# Substitutions in a minibinder against PaaJ

The target is the phenylacetate-CoA oxygenase subunit PaaJ.

Target sequence: MVTTSAPRETTSRESAGHESAPRGATRLEEELRALAGAVPDPELPVLTLAELGVLRGLHVTGPGRVEVELTPTYTGCPAVEAMSADIERVLHEHGQAEVSVRTVLSPAWSTDDITAEGRRKLQEFGIAPPRPTGPAGPVMVGLAIRCPHCGSTETTLISRFSSTACKALRRCEACREPFDHFKEL

Starting binder sequence: NRILRILESLEKELTSPLRQRIRELFDRIDRGGGDDDDELEAEIIRLHRLYNRIRIFFYRLRNRVRRQ

Co-folded model of the target and the binder:
Amino acid sequence: MVTTSAPRETTSRESAGHESAPRGATRLEEELRALAGAVPDPELPVLTLAELGVLRGLHVTGPGRVEVELTPTYTGCPAVEAMSADIERVLHEHGQAEVSVRTVLSPAWSTDDITAEGRRKLQEFGIAPPRPTGPAGPVMVGLAIRCPHCGSTETTLISRFSSTACKALRRCEACREPFDHFKEL
Amino acid sequence: NRILRILESLEKELTSPLRQRIRELFDRIDRGGGDDDDELEAEIIRLHRLYNRIRIFFYRLRNRVRRQ
């Protein structure tokens, strides 16, 4: 049953929407979702909200009225408030008079929600991306935390906390460079 | 783009001394194996935080330049 479990995002309603859903509403929602998703994460602007995986939904609920759903990461209200303000600003500039951003807590955000592009951007910026956590919850994965500079698997933990609580500080033993690791959650 | 290259060069000039100092502190930890490792680690963390602030500042600045 490969086709039913394969890339559900590429077979999403967006692909089918130009045939079965009201095209104006579907296209508007896709456009607004792209704008909201392009907002940088205020704490780590290397990633957009879409790449971080915190944008859970966007729905046009009436003329010029949009509801946006965000999930918090493991940092508190200040990050969510900043994200909401940025989303409101961007959507208002795009002509949406009423923007409501609300927090959804279920399902809980996981570092598995970070997209492949987000992981690539983290690596380019010198941050080791989180390893897959798997369907069994916080099950330890056997993959090494690789140095984002040289690719070595010989890396050691220096501190469980780096510039933010969501990152740990490590050292590569091969190239001797420090780097942040985005911790699994 | 010439401006982006200048920004990259300035970022390296500001961050290279921090990275060098962090490596020196790691070397002291490796040689010492001793009692002041906590102080050395705290200093490494402080320097790394400054390094990250500089990197984020230049990342935002480069993005503004790209939008021009």

All structures here are computed models, and each effect on binding is a prediction drawn from them rather than a measurement.

(1) The starting binder, which serves as the baseline, receives p.Phe26Tyr and p.Ile56Tyr. Phe26, in its first helix, lies against target Ile158, Arg171 and Pro178, while Ile56, in its second, meets target Pro45 and Phe125. The pair is predicted to be severely damaging. Tyr26 keeps the same partners and Tyr56 adds target Leu44 and a hydrogen bond to Lys167, but binder Ile45 leaves target Ser159. The extra bulk or polarity may fit poorly at either site.

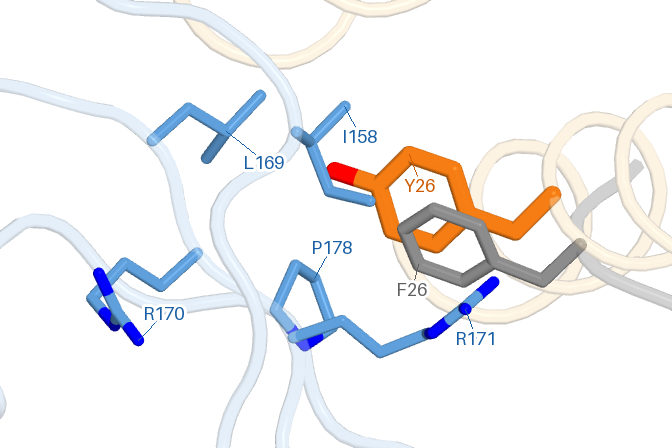
The p.Phe26Tyr site with target Ile158, Arg171 and Pro178, showing the old side chain in gray, the new in orange and the target in blue. Throughout, dashed lines are the polar contacts of just the one model drawn; a bond that most other predictions lack is treated as absent in the text.

(2) This variant combines p.Phe26Tyr with p.Arg23Trp. In the first helix, Arg23 rests against target Arg176 and forms a salt bridge with Glu177. Severe damage is predicted. Trp23 stays beside Arg176 but cannot make the salt bridge, and the contacts at position 26 are unchanged. Suspicion falls on Tyr26, shared with variant 1, although neither variant isolates it.

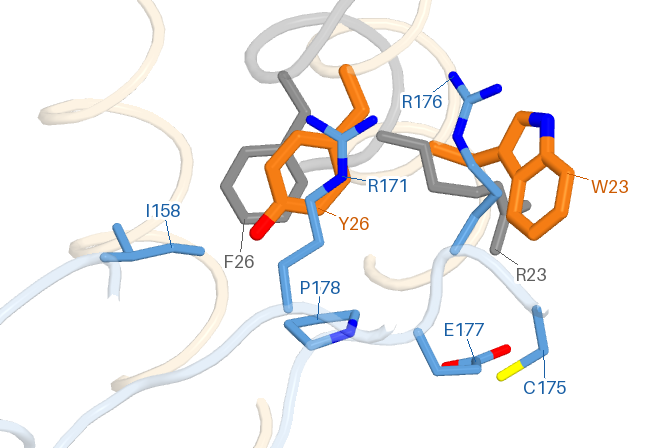
The p.Phe26Tyr and p.Arg23Trp sites with target Ile158, Arg171, Arg176, Glu177 and Pro178.

(3) The substitution p.Arg55Ile replaces a second-helix arginine that leans on target Phe125 and hydrogen-bonds to its backbone. It is predicted to be damaging. Ile55 still touches Phe125 but has no side-chain donor, and binder Arg60 also loses its bond to the backbone of target Pro42. Nonpolar contact alone seems insufficient to hold this end of the helix.

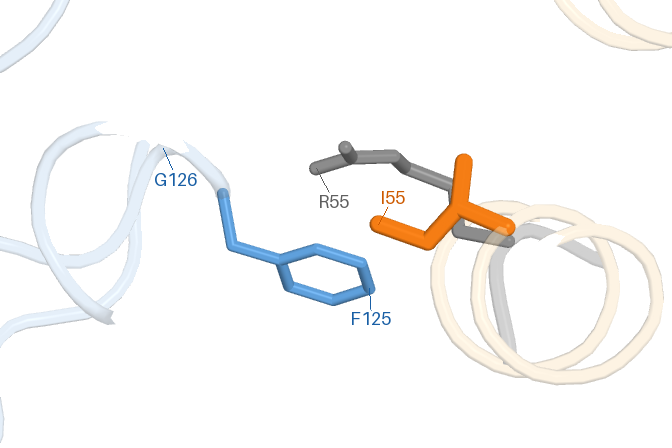
The p.Arg55Ile site with target Phe125 and Gly126.

(4) Here p.Arg55Lys accompanies p.Arg60Tyr. Arg55 bonds to the backbone of target Phe125, and Arg60 to that of Pro42 while lying against Pro45. Together the substitutions are expected to be damaging. Lys55 preserves its hydrogen bond, whereas Tyr60 retains only the Pro45 contact. Binder His48 and Tyr59 also lose packing against target Asp180 and Pro45, respectively. The missing Pro42 bond, common to this variant and variant 3, is a plausible contributor.

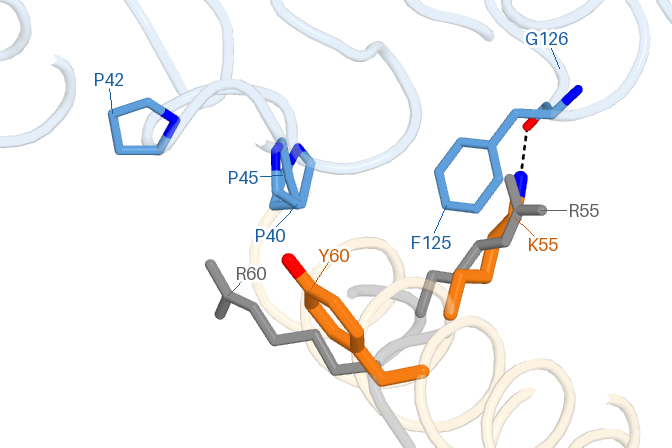
The p.Arg55Lys and p.Arg60Tyr sites with target Pro42, Pro45 and Phe125.

(5) The substitutions p.Arg19Tyr and p.Tyr59Phe affect different helices. Arg19 forms a salt bridge with target Glu177, and Tyr59 covers target Pro45, Val46 and Phe125. The prediction is that the combination is damaging. Phe59 keeps those neighbours, but Tyr19 offers Glu177 a neutral hydrogen bond in place of a charge pair, and binder Arg23 now sits near the like-charged target Arg176. Poorer electrostatics along the first helix may be responsible.

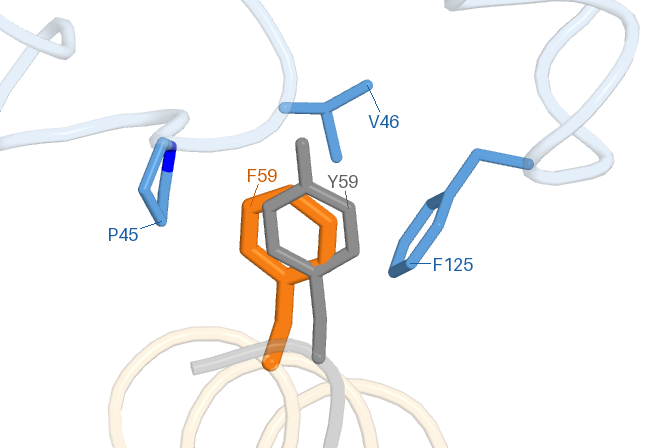
The p.Tyr59Phe site with target Pro45, Val46 and Phe125.

(6) This variant carries p.Arg23Gln and p.His48Phe. Arg23 contacts target Arg176 and Glu177, while His48, in the second helix, touches target Leu169 and hydrogen-bonds to Asp180. The pair is predicted to be advantageous and becomes the baseline. Gln23 gives up the Glu177 salt bridge but bonds to the Arg176 backbone. Phe48 forfeits its hydrogen bond and spreads across target Leu169, Pro178, Phe179 and Asp180, while binder Ile22 draws away from Pro178. Broader nonpolar packing and the removal of a positive charge beside Arg176 could each help, and their shares cannot be separated.

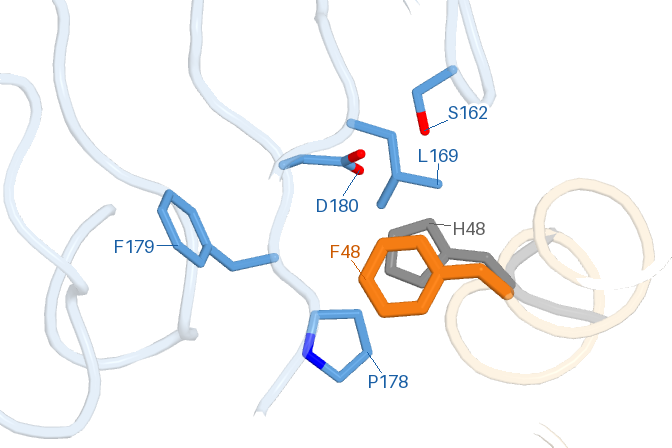
The p.His48Phe site with target Leu169, Pro178, Phe179 and Asp180.

(7) In p.Tyr59Ile, a branched aliphatic side chain replaces the ring lying over target Pro45, Val46 and Phe125. The exchange is predicted to be tolerated, without a gain that would change the baseline. Ile59 keeps Pro45 and Phe125 but not Val46, and small packing gains and losses elsewhere may offset one another. Neither ring nor hydroxyl appears essential here, which points tentatively to position 19 as the problem in variant 5.

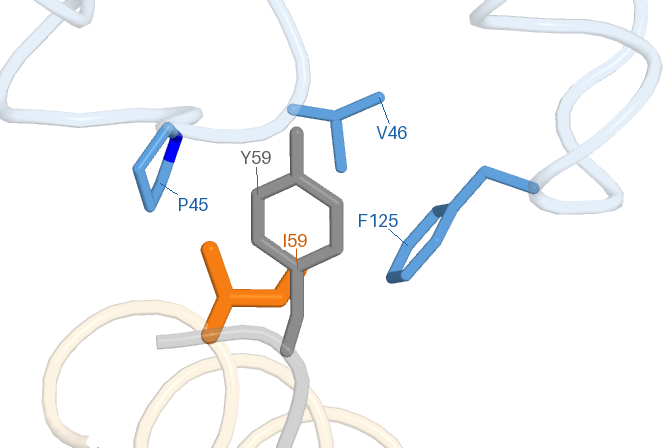
The p.Tyr59Ile site with target Pro45, Val46 and Phe125.

(8) The substitution p.Asn52Met alters a second-helix residue that, in the baseline, hydrogen-bonds to target Asp180. Modelling finds it advantageous, and it is carried forward. Met52 abandons that bond and reaches target Phe125, Ile127 and Ser163, while binder Arg49 gains contact with target Ser162. A long, flexible, nonpolar side chain probably fills this largely hydrophobic patch better than a short amide.

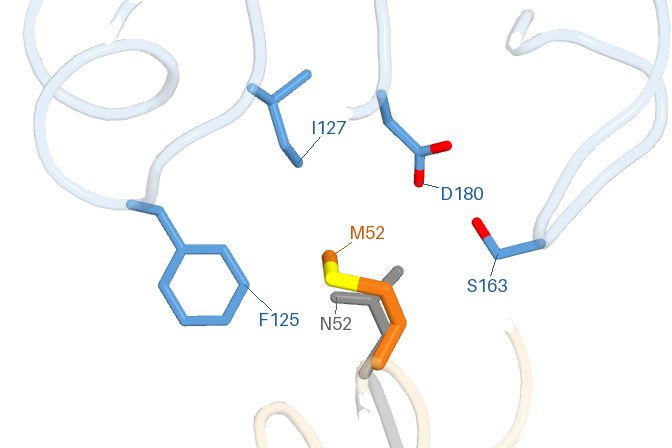
The p.Asn52Met site with target Phe125, Ile127, Ser163 and Asp180.

(9) Next, p.Phe26Asn is paired with p.Glu41Ser. Phe26 spans target Ile158, Arg171 and Pro178, whereas Glu41, in the second helix, only grazes Ile158. This variant is predicted to be severely damaging. Asn26 reaches Arg171 alone, and Ser41 makes no consistent contact. Since Glu41 contributes little contact, the loss of the ring's cover over Ile158 and Pro178 is the likelier cause.

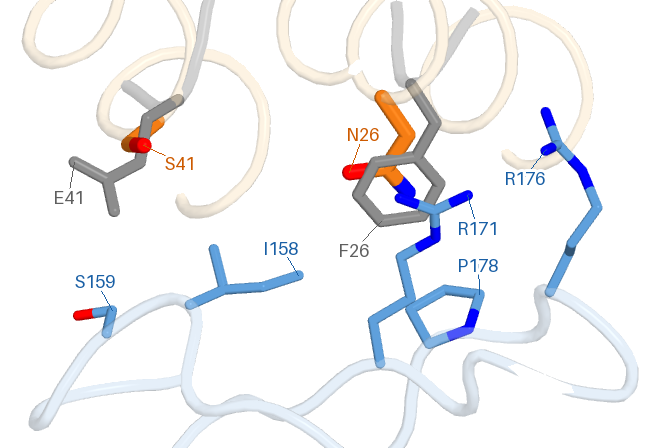
The p.Phe26Asn and p.Glu41Ser sites with target Ile158, Arg171 and Pro178.

(10) The substitutions p.Phe26Asp and p.Phe48Tyr change two rings that share target Pro178. Phe26 also meets target Ile158 and Arg171, and Phe48 meets Leu169, Phe179 and Asp180. A damaging effect is predicted. Asp26 forms a salt bridge with Arg171 but leaves Ile158 and Pro178, and binder Gln23 loses its bond to the target Arg176 backbone. Tyr48 keeps its neighbours and bonds to the Asp180 backbone. The new polar interactions apparently fail to repay what is lost.

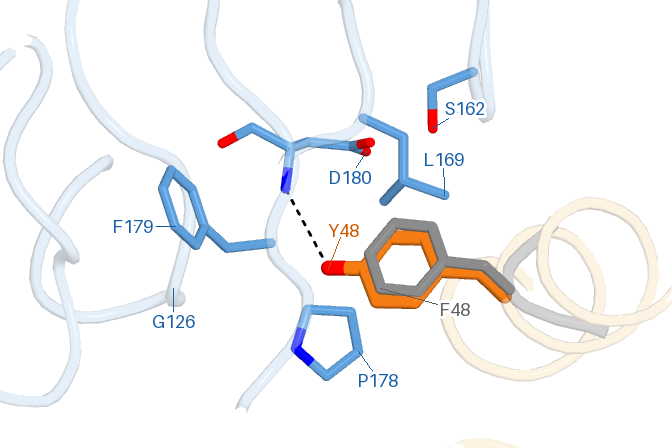
The p.Phe48Tyr site with target Leu169, Pro178, Phe179 and Asp180.

(11) This variant joins p.Gly33Asn with p.Ile45Val. Gly33 lies in a binder loop with no consistent target contact, and Ile45, in the second helix, rests on target Ser159. The pair is predicted to be advantageous and enters the baseline. Asn33 remains clear of the target, and Val45 only brushes Ser159, Phe161, Ser162 and Leu169. The contacts do not explain the gain, which might come from easier seating of the helix or from an effect on the loop.

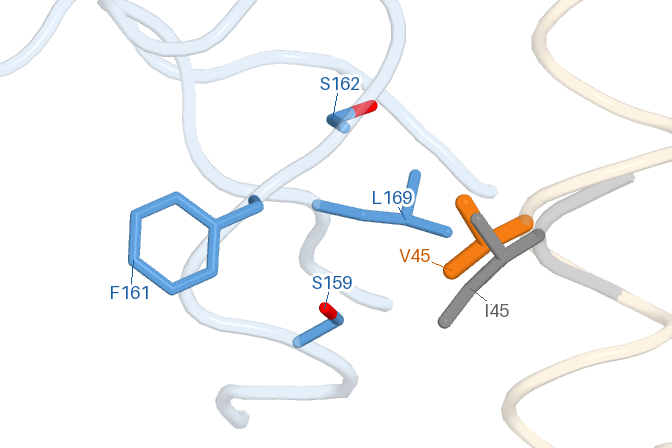
The p.Ile45Val site with target Ser159, Phe161, Ser162 and Leu169.

(12) With p.Ile22Val, a first-helix side chain in marginal contact with target Pro178 is shortened by one carbon. The computed outcome is that it is tolerated, and the baseline keeps Ile22. Val22 sits more firmly against Pro178, yet without evident benefit, suggesting that this contact is peripheral.

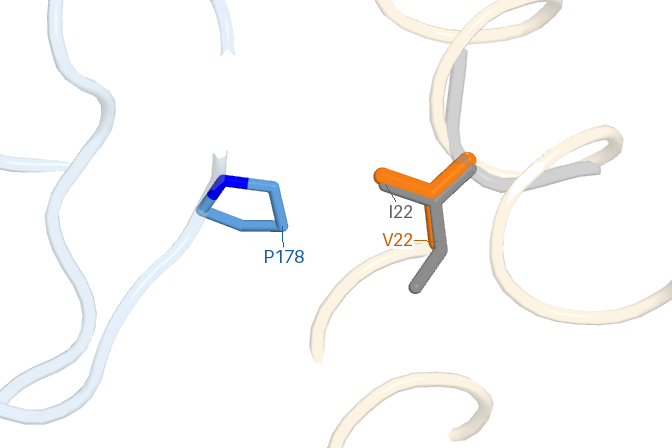
The p.Ile22Val site with target Pro178.

(13) The substitutions p.Ile44Phe and p.Phe48Tyr lie one turn apart in the second helix. Ile44 scarcely reaches target Leu169, while Phe48 covers Leu169, Pro178, Phe179 and Asp180. In combination they are predicted to be damaging. Phe44 engages target Ile158 and Leu169, and Tyr48 keeps its neighbours, without the hydrogen bond seen in variant 10. Binder Phe26 gains contact with target Arg176, and binder Glu41 bonds to target Ser159. These additions do not account for the decline, though crowding or an unpaired hydroxyl might.

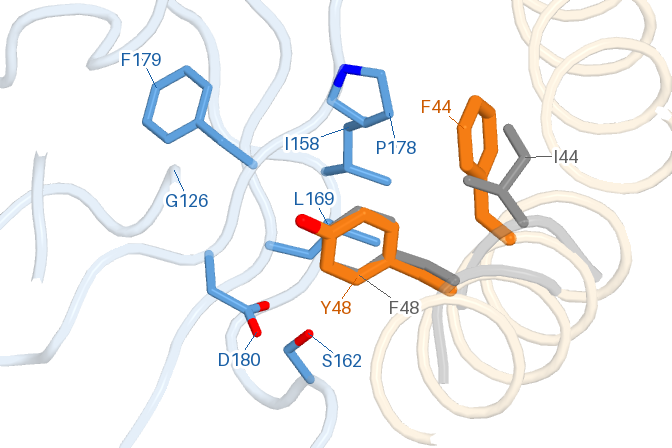
The p.Ile44Phe and p.Phe48Tyr sites with target Ile158, Leu169, Pro178, Phe179 and Asp180.

(14) Here p.Ile22Met is combined with p.Arg55Trp. Ile22 lightly touches target Pro178, and Arg55 lies along target Phe125 and bonds to its backbone. The models rate this variant as damaging. Met22 settles against Pro178, and Trp55 contacts target Val46 and Phe125 without the hydrogen bond. Binder Met52 also loses target Phe125 and Ile127, and binder Arg49 loses target Ser163. The bulky indole may displace the second helix, besides removing the same bond as p.Arg55Ile.

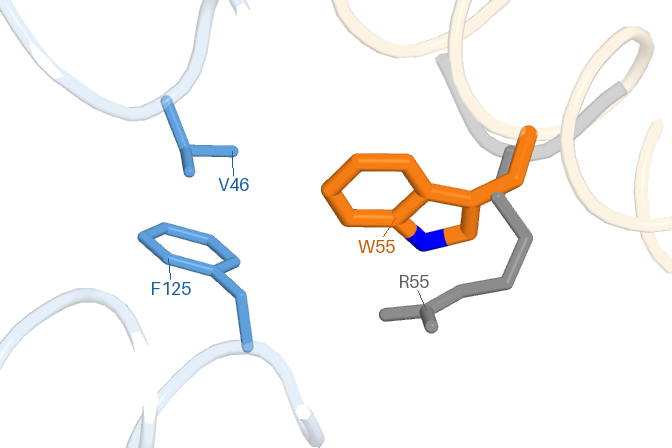
The p.Arg55Trp site with target Val46 and Phe125.

(15) This variant introduces p.Val45Tyr and p.Phe48Leu. Val45 skims target Ser159, Phe161, Ser162 and Leu169, and Phe48 extends over Leu169, Pro178, Phe179 and Asp180. The predicted effect is severely damaging. Tyr45 bonds to the target Ser162 backbone and touches Ser163, while Leu48 retains only Leu169 and Pro178. Binder Arg49 loses its own bond to Ser162, binder Gln23 loses one to target Arg176, and binder Glu41 parts from target Ile158. Excess bulk at position 45 and too little at 48 may both disturb the fit.

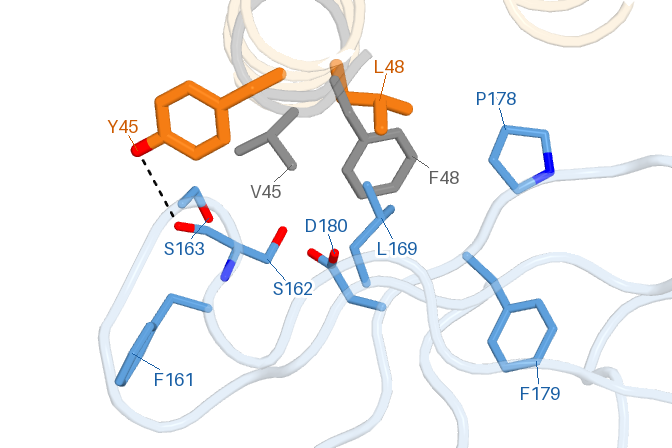
The p.Val45Tyr and p.Phe48Leu sites with target Ser162, Ser163, Leu169, Pro178, Phe179 and Asp180.

(16) The substitution p.Phe26Asp now appears alone, replacing the ring that meets target Ile158, Arg171 and Pro178. It is predicted to be severely damaging. Asp26 again pairs with Arg171 but leaves Ile158 and Pro178, and binder Gln23 loses its hydrogen bonds to target Arg176. With no accompanying substitution, the damage can be assigned to position 26, where nonpolar coverage seems to matter more than complementing the nearby charge.

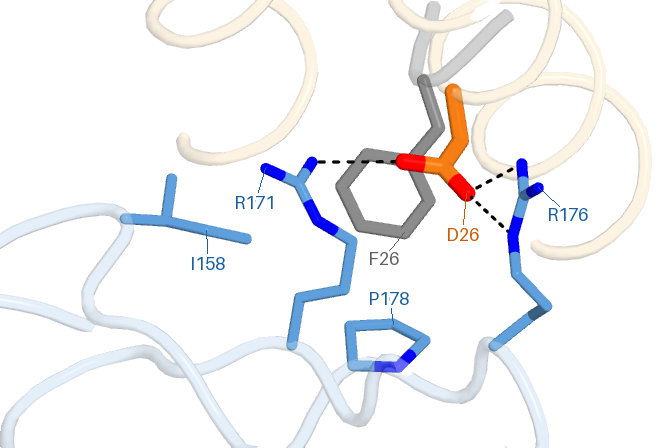
The p.Phe26Asp site with target Ile158, Arg171, Arg176 and Pro178.

(17) In p.Arg49Gln, the charge is removed from a second-helix residue that bonds to the backbone of target Ser162 and touches Ser163. This is expected to be tolerated, and the baseline retains Arg49. Gln49 reproduces both interactions, so the site probably needs a hydrogen-bond donor of adequate reach more than a positive charge.

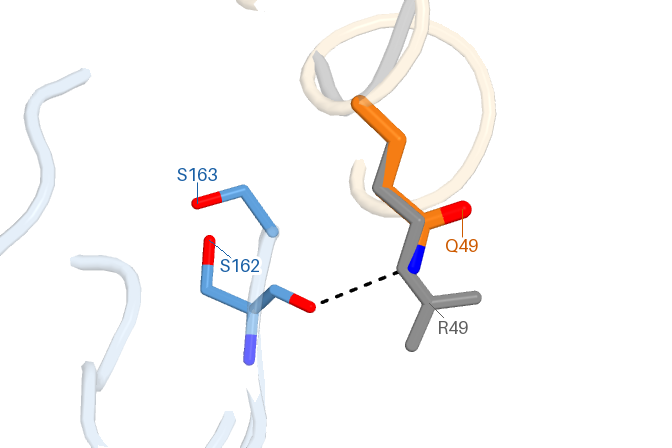
The p.Arg49Gln site with target Ser162 and Ser163.

The best design overall is variant 11, which carries p.Arg23Gln, p.Gly33Asn, p.Ile45Val, p.His48Phe and p.Asn52Met. Its interface is modelled with confidence, and its predicted binding is much better than that of the starting binder.

Final binder sequence: NRILRILESLEKELTSPLRQRIQELFDRIDRGNGDDDDELEAEIVRLFRLYMRIRIFFYRLRNRVRRQ

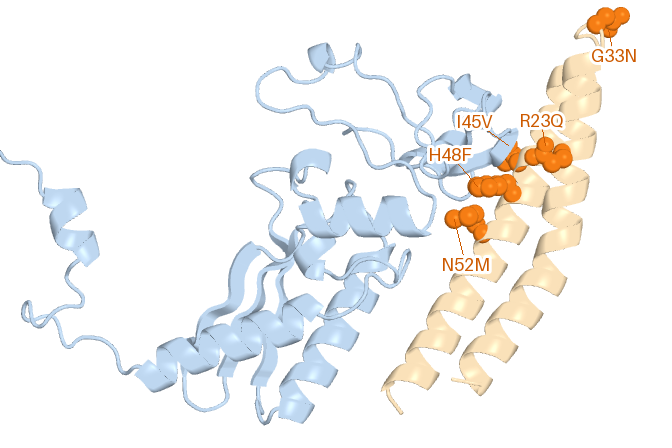
The whole final complex, with the target in pale blue, the binder in pale orange and the side chains that differ from the start as orange spheres.

Against PaaJ, the predictions favor a nonpolar centre formed by binder Phe26 over target Ile158, Arg171 and Pro178, binder Phe48 over target Leu169 and Pro178 to Asp180, and binder Met52 against target Phe125 and Ile127. The evidence is most direct at positions 26 and 52, where substitutions are tested alone. Binder Ile56 and Tyr59 extend the nonpolar contact to target Pro45, with isoleucine also acceptable at 59.

Around this centre, the favored design places donors against the target backbone: Gln23 at Arg176, Arg49 (or glutamine) at Ser162, Arg55 at Phe125 and Arg60 at Pro42. It also keeps the salt bridges from binder Arg19 to target Glu177 and from binder Asp27 and Asp30 to target Arg176, with Asp30 reaching Arg171 as well, although the aspartates are never varied.

The predictions argue against small polar residues at binder position 26 and against losing the backbone bond at 55. Less certainly, since these occur only in pairs, they disfavor tyrosine at 26 or 48, leucine at 48 and added rings at 19, 23, 44, 45, 56 or 60. On this target, an extra hydrogen bond or salt bridge is not expected to make up for poorer packing at the centre.